Mutations in an antibody Fv designed against a clostridial transposase

The target is a transposase from Clostridia, possibly a single domain of it: MRIWGKVIKNNKIIKDEVVISDGEGSYQDNLKLCIKELCYKLDISKPYWLPPNVKEYNRRRKTTFNENHFIDEIDFDKFIIEEISSEEN

The starting Fv is: VH: EVQLVESGGGLVQPGGSLRLSCAASGFTISRSVVSWVRQAPGKGLEWVSVIDRNGDIYYADSVKGRFTISRHNSKNTLYLQMNSLRAEDTAVYYCARRYEGLDVWGQGTTVTVSS VL: DIVMTQSPSFLSASVGDRVTITCRASQGFLPDSAWYQQKPGKAPKLLIYADDTLQSGVPSRFSGSGSGTEFTLTISSLQPEDFATYYCQQQVNMFIITFGQGTKLEIK

Predicted starting complex, target first:
Amino acid sequence: MRIWGKVIKNNKIIKDEVVISDGEGSYQDNLKLCIKELCYKLDISKPYWLPPNVKEYNRRRKTTFNENHFIDEIDFDKFIIEEISSEEN
Amino acid sequence: EVQLVESGGGLVQPGGSLRLSCAASGFTISRSVVSWVRQAPGKGLEWVSVIDRNGDIYYADSVKGRFTISRHNSKNTLYLQMNSLRAEDTAVYYCARRYEGLDVWGQGTTVTVSS
Amino acid sequence: DIVMTQSPSFLSASVGDRVTITCRASQGFLPDSAWYQQKPGKAPKLLIYADDTLQSGVPSRFSGSGSGTEFTLTISSLQPEDFATYYCQQQVNMFIITFGQGTKLEIK
Repeated sequence: MRIWGKVIKNNKIIKDEVVISDGEGSYQDNLKLCIKELCYKLDISKPYWLPPNVKEYNRRRKTTFNENHFIDEIDFDKFIIEEISSEEN
Repeated sequence: EVQLVESGGGLVQPGGSLRLSCAASGFTISRSVVSWVRQAPGKGLEWVSVIDRNGDIYYADSVKGRFTISRHNSKNTLYLQMNSLRAEDTAVYYCARRYEGLDVWGQGTTVTVSS
Repeated sequence: DIVMTQSPSFLSASVGDRVTITCRASQGFLPDSAWYQQKPGKAPKLLIYADDTLQSGVPSRFSGSGSGTEFTLTISSLQPEDFATYYCQQQVNMFIITFGQGTKLEIK
């Protein structure tokens, strides 16, 4: 599993990371680990999933979080996650 | 230096009213998520109510319609107005700040509802 | 609504033992957990959040894990000061939380 995380401010990507989890757990277990690592590397709080995010991700393997998905105040506009295809040299 | 202090607990008759206060210091209550959590004697923890940074309010079903959470930003204080009190509302009432988990707790204030 | 089932309700163990407390959520998408210690007459104290992250000042003998909707708290070598009641916690949604019924840990 390869997940791309992007932090957006003023319609620009201000930071991004790609994380990989090939653990033995379920898809959801691996996704949870990827999001935790993304948030650690990007130095942001973990977003909370609302029902629209779950539906969007199950359909598109991509979802967008905004200030309404964070307990703490944020200094960016959006956090976008997307599962991407493996592309290795 | 981060601290929460509850007050306003006491003995009250069934059907009565009581107002609890939670004074915050070392952080700004209007920029935080602070909850009320209660614990009946010899029982576990029960979440009661929260007000979020945007002023949106949530209640446990057991208190909905009887309890009102509010805050006074200039006093840096959270309130819980409790009306139509019942014996099962007897508990220690805590306020607790949520960061990732509930990282800061007050000492609690005791509410006893008895004839 | 999410129901938290915590087990065991009561645990008696000796100093130096490894103990494990389990909590199960009835449902949830990517759920995670927090764990609290409460001593008699005191407010709860946060031990672990986000399944496995130790709160500052918590001894390293405490650890947590989560897989699916099952979460565990482990004390690797029980100390006399670990006599307490332990609660798991999960959010029902972003701001609404629920607690397990608690586990009373007694030291022999």

Residues are numbered sequentially along each chain, not by an antibody scheme. Binder residues are marked VH or VL, and all others belong to the target.

In the starting model, the VL loops meet a helix bearing Gln28, Leu31, Lys32 and Lys36, along with nearby Lys46, Trp49 and Val54. The VH loops face Tyr48 and a loop running from Phe70 through Ile71 to the acidic Asp72 and Glu73. All structures and effects on binding here are computed rather than measured, and rest on a structure prediction model's assessment of the interface. Each mutant is made from, and compared with, the best design so far, called the reference.

VL Leu30His, in CDR-L1, is strongly disfavored by the calculation. The leucine rests against target Gln28, Leu31 and Trp49, whereas the histidine mutant cannot be placed on the target with confidence. A polar ring is probably a poor substitute for an aliphatic side chain on this largely hydrophobic patch.

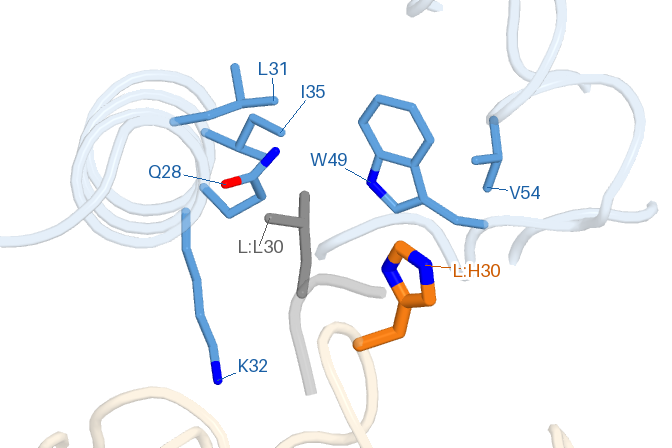
VL Leu30His, with the old side chain in gray, the new one in orange, and target Gln28, Leu31, Lys32, Ile35, Trp49 and Val54 in blue. Dashes in these pictures mark polar contacts in a single prediction; some don't hold up in repeat predictions, and the text doesn't count them.

VL Phe29Leu, one position earlier, is predicted to bind worse. The phenylalanine lies against target Gln28, Trp49 and Val54, and with leucine the model finds no reliable arrangement. Both side chains are hydrophobic, which suggests that the size or flat face of the ring matters.

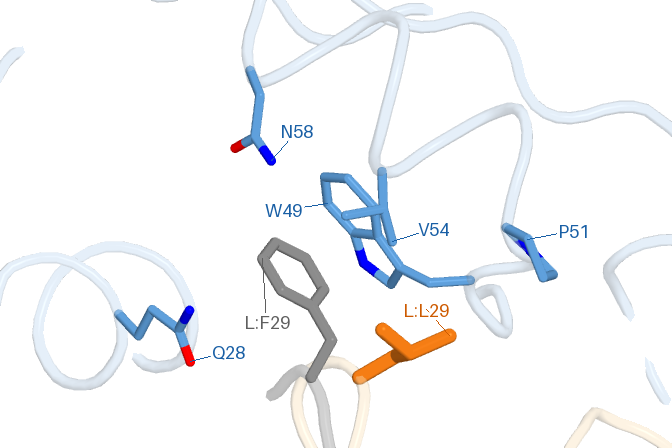
VL Phe29Leu near target Gln28, Trp49 and Val54.

VH Tyr99Arg, in CDR-H3, improves predicted binding and becomes the reference. The tyrosine simply leans on target Asp72; arginine keeps that contact and adds a salt bridge. Pairing a positive side chain with this acidic loop is the likely benefit, though a salt bridge also appears between VL Asp32 and target Lys32.

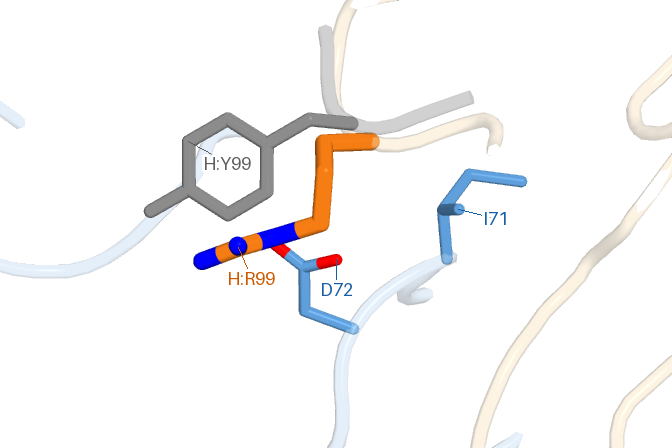
VH Tyr99Arg beside target Ile71 and Asp72.

VL Phe29Met is expected to hurt. Methionine reaches the same target residues as phenylalanine, namely Gln28, Trp49 and Val54, while elsewhere VH Arg31 loses a salt bridge to target Glu73. Taken with the leucine result, this suggests that a flexible hydrophobic chain cannot stand in for a rigid aromatic ring here.

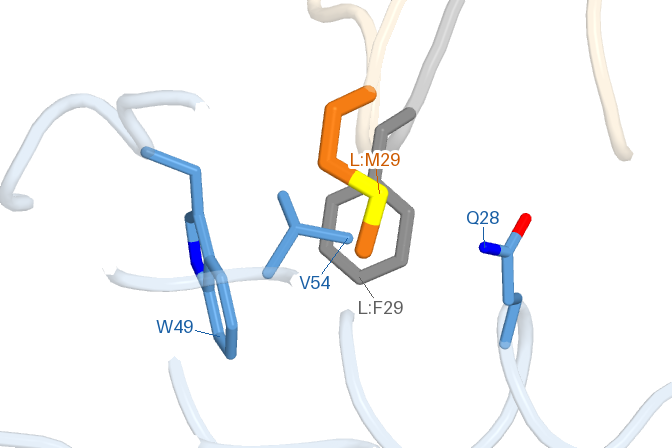
VL Phe29Met with target Gln28, Trp49 and Val54.

With VL Leu30Ser, predicted binding is reduced. Serine hydrogen bonds to target Lys32 through its side chain and backbone, but gives up the leucine's packing. Neighboring VL Phe29 also comes away from target Trp49 and Val54, and VL Ser67 loses its hydrogen bond to target Asp29. The leucine may therefore help seat the surrounding loop, a role the new polar contacts do not seem to fill.

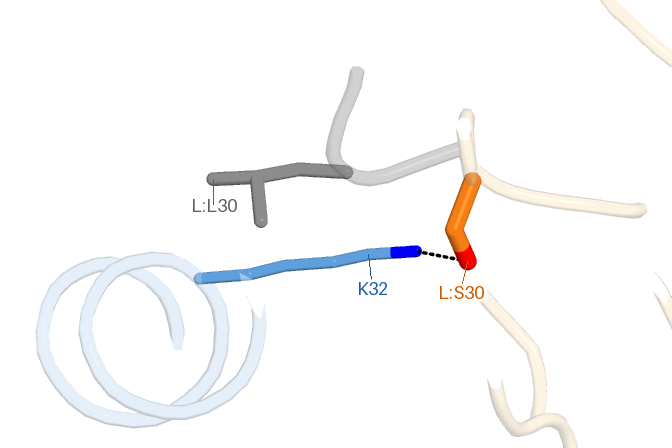
VL Leu30Ser and target Lys32, with the old binder laid onto the new pose.

VL Asn93Asp, in CDR-L3, is favored by the calculation and is carried forward. Both residues only graze target Tyr48, and the salt bridge from VL Asp32 to target Lys32 disappears. The contacts do not explain the gain.

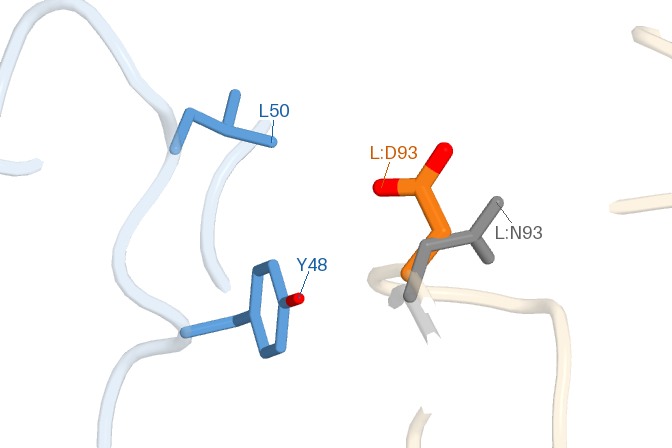
VL Asn93Asp near target Tyr48 and Leu50.

VL Leu30Phe is predicted to be harmful. The ring keeps the leucine's contacts with target Gln28, Leu31 and Trp49 and extends to Lys32, which also regains its salt bridge with VL Asp32. Nothing in these contacts accounts for the setback. Since histidine and serine also fare worse, the patch plausibly prefers leucine's particular size and branched, nonpolar shape.

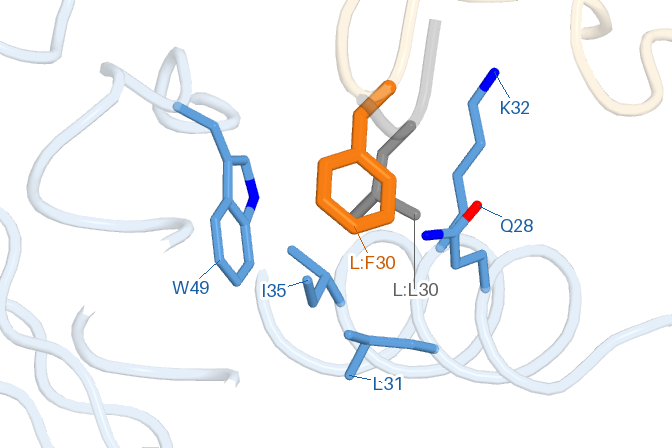
VL Leu30Phe among target Gln28, Leu31, Lys32, Ile35 and Trp49.

VL Asp51Arg, in CDR-L2, is predicted to bind far worse. The aspartate forms a salt bridge with target Lys32, and the mutant yields no trustworthy model of the complex. Reversing the charge removes that pairing and would presumably bring a repelling positive group up to the lysine.

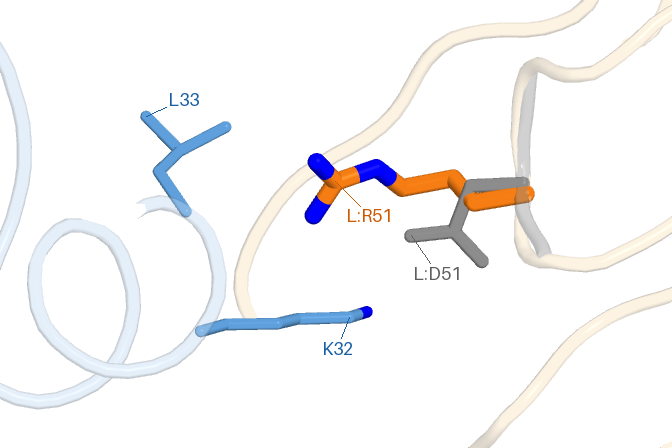
VL Asp51Arg near target Lys32 and Leu33, with the mutant laid onto the earlier design's pose.

The calculation disfavors VL Asp93Phe. Where aspartate hardly meets the target, phenylalanine settles against its Leu50 and Pro51, and VL Leu30 gains a backbone hydrogen bond to target Gln28. However, VL Ala50 loses its backbone hydrogen bond to target Lys36, and VL Phe95 leaves target Ile71. The bulky ring may win its contacts by shifting the binder at a cost elsewhere.

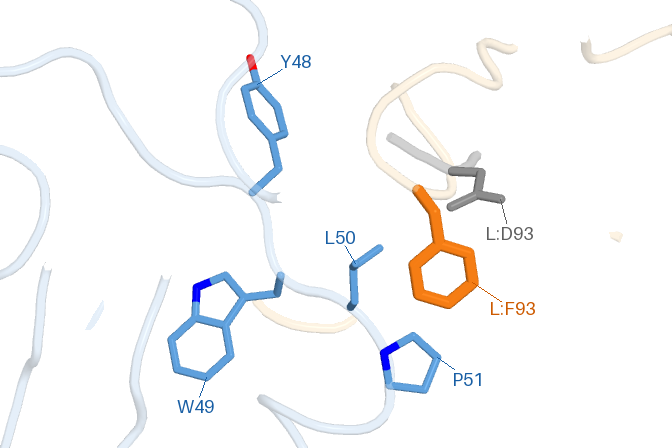
VL Asp93Phe with target Tyr48, Trp49, Leu50 and Pro51.

VH Arg31Ser and VH Val33Ala, made together in CDR-H1, reduce predicted binding. The arginine lies against target Glu73 and the valine against Ile71; serine makes no lasting contact, and alanine only brushes Ile71. VH Arg53 picks up packing with target Asp72, apparently too little to compensate. Lost reach is a reasonable explanation, but the cost cannot be divided between the mutations.

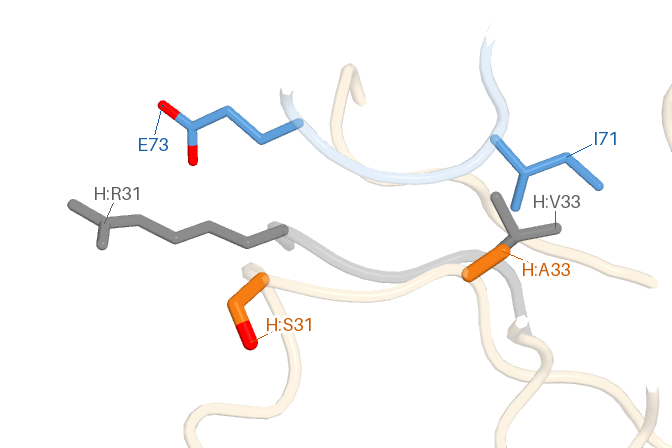
VH Arg31Ser and VH Val33Ala with target Ile71 and Glu73.

VL Ala50Tyr, in CDR-L2, is predicted to be helpful and joins the reference. Alanine offers a backbone hydrogen bond to target Lys36. Tyrosine instead lies along target Lys46 and hydrogen bonds to its backbone, a combination of packing and polar contact that probably explains the gain. The salt bridge from VL Asp32 to target Lys32 returns, while VH Glu100 comes close to target Asp72, a potentially unfavorable meeting of like charges.

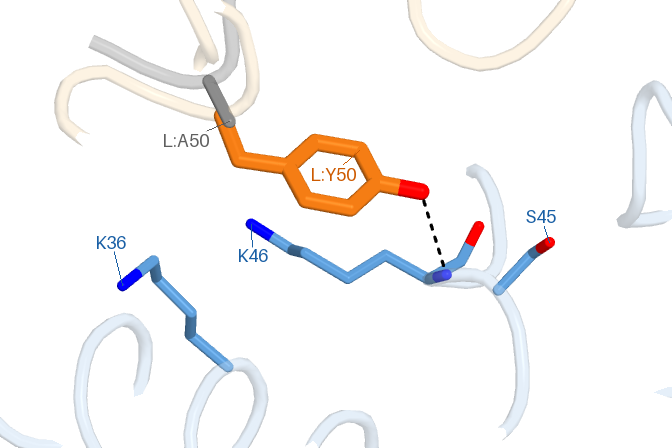
VL Ala50Tyr beside target Lys36, Ser45 and Lys46.

VH Arg53Ile combined with VL Pro31Ile is expected to hurt badly. In CDR-H2, the arginine hydrogen bonds to the target backbone at Phe70, Ile71 and Asp72 and rests on Glu73. Isoleucine has no side-chain donors and scarcely reaches that loop. VL Ile31 keeps the proline's backbone hydrogen bond to target Lys32. Elsewhere, VH Arg98 gains a hydrogen bond to target Tyr48, while VL Gln91 and VL Phe95 lose their packing with target Tyr48 and Ile71, respectively. Losing the arginine looks like the main cause, although neither mutation is tested alone.

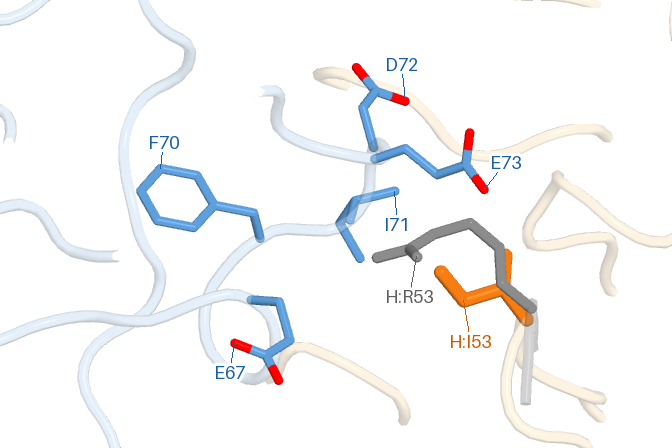
VH Arg53Ile with target Glu67, Phe70, Ile71, Asp72 and Glu73.

The mutant carrying VL Phe29Tyr and VL Val92Glu is predicted to bind better, and both mutations are kept. Tyrosine holds an aromatic ring against target Trp49 and Val54 and trades contact with Gln28 for packing and a hydrogen bond with Asn58. VL Glu92, like the valine, only skims target Tyr48. Hydrogen bonds appear from VH Asn54 to target Asn68 and from VH Arg98 to target Tyr48. Target Lys32 gains contact with VL Leu30 but loses its salt bridge to VL Asp32, and the packing of VL Gln91 and VL Phe95 is lost. The tyrosine offers the more visible explanation, but the glutamate may contribute too.

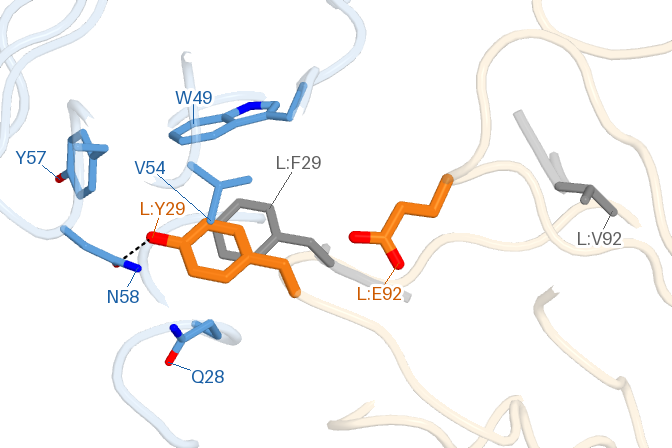
VL Phe29Tyr and VL Val92Glu, shown with target Gln28, Trp49, Val54, Tyr57 and Asn58.

The reversion VL Tyr29Phe, paired with VL Met94Ile, is disfavored. Phenylalanine stays on target Trp49 and Val54 and touches Leu31, but lets go of Asn58. Isoleucine retains the methionine's contacts with target Tyr48, His69, Phe70 and Ile71 but falls short of Asn68, which also loses its hydrogen bond to VH Asn54. Target Lys32 swaps back from VL Leu30 to VL Asp32. The result fits a benefit from reaching the target asparagines, without showing which mutation is responsible.

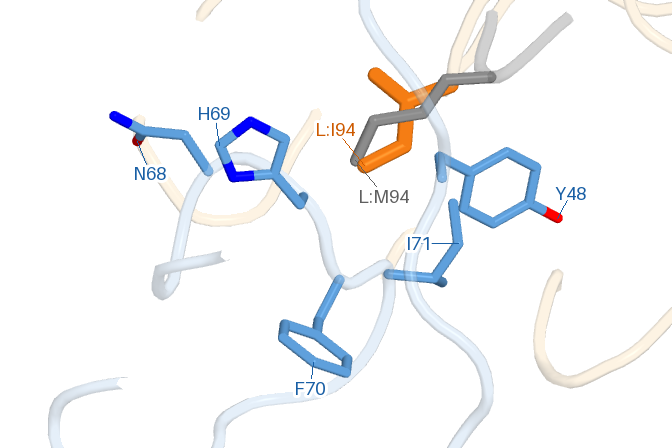
VL Met94Ile with target Tyr48, Asn68, His69, Phe70 and Ile71.

VL Asp51Tyr sharply reduces predicted binding. The acidic partner of target Lys32 is gone, and the model cannot settle on a placement for the binder. Because neutral tyrosine, like arginine, is very harmful, repulsion alone is an unlikely explanation. The missing salt bridge, the added bulk, or both would fit the two results.

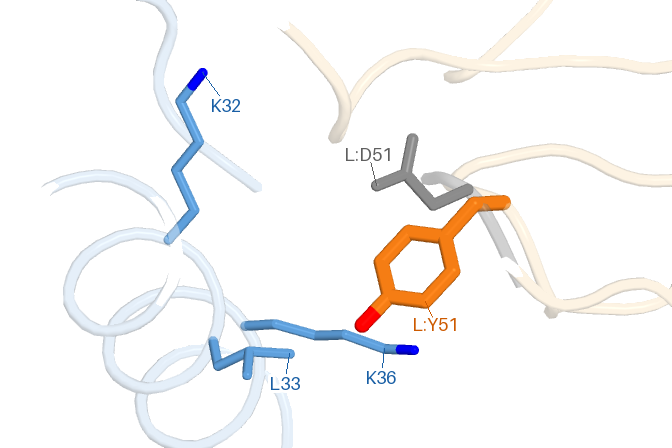
VL Asp51Tyr near target Lys32, Leu33 and Lys36.

The best design overall carries VH Tyr99Arg, VL Phe29Tyr, VL Ala50Tyr, VL Val92Glu and VL Asn93Asp. It is predicted to bind far better than the starting Fv, and its interface is modelled with confidence.

Its sequence is: VH: EVQLVESGGGLVQPGGSLRLSCAASGFTISRSVVSWVRQAPGKGLEWVSVIDRNGDIYYADSVKGRFTISRHNSKNTLYLQMNSLRAEDTAVYYCARRREGLDVWGQGTTVTVSS VL: DIVMTQSPSFLSASVGDRVTITCRASQGYLPDSAWYQQKPGKAPKLLIYYDDTLQSGVPSRFSGSGSGTEFTLTISSLQPEDFATYYCQQQEDMFIITFGQGTKLEIK

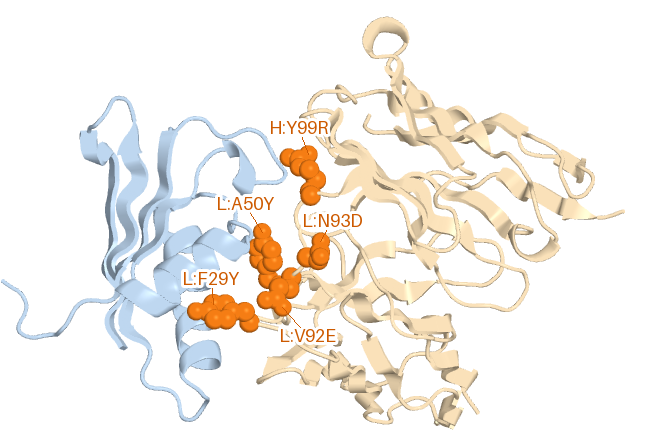
The whole final complex, with the target in pale blue, the binder in pale orange, and side chains that differ from the start as orange spheres.

The predictions favor a binder that fits the hydrophobic patch around target Trp49 closely and complements the charged regions nearby. On the patch, they favor leucine at VL 30 and an aromatic ring at VL 29, probably best a tyrosine that reaches target Asn58. Toward the target lysines, they favor aspartate at VL 51 for Lys32 and tyrosine at VL 50 for Lys46. VL Asp32 and VL Asp52 add modelled salt bridges to target Lys46 and Lys36, though neither is tested by mutation. Aspartate is also preferred at VL 93, for no evident structural reason.

Along the target's acidic loop, the predictions favor arginine at VH 99. Paired mutations give less direct support for arginines at VH 53 and VH 31, and for VH Val33 and VL Met94 against target Ile71. The changes they discourage are replacing the acid at VL 51, shortening the side chains that reach the acidic loop, removing the ring at VL 29, putting a polar residue at VL 30, and placing a bulky ring at VL 30 or VL 93, even when it makes new contacts.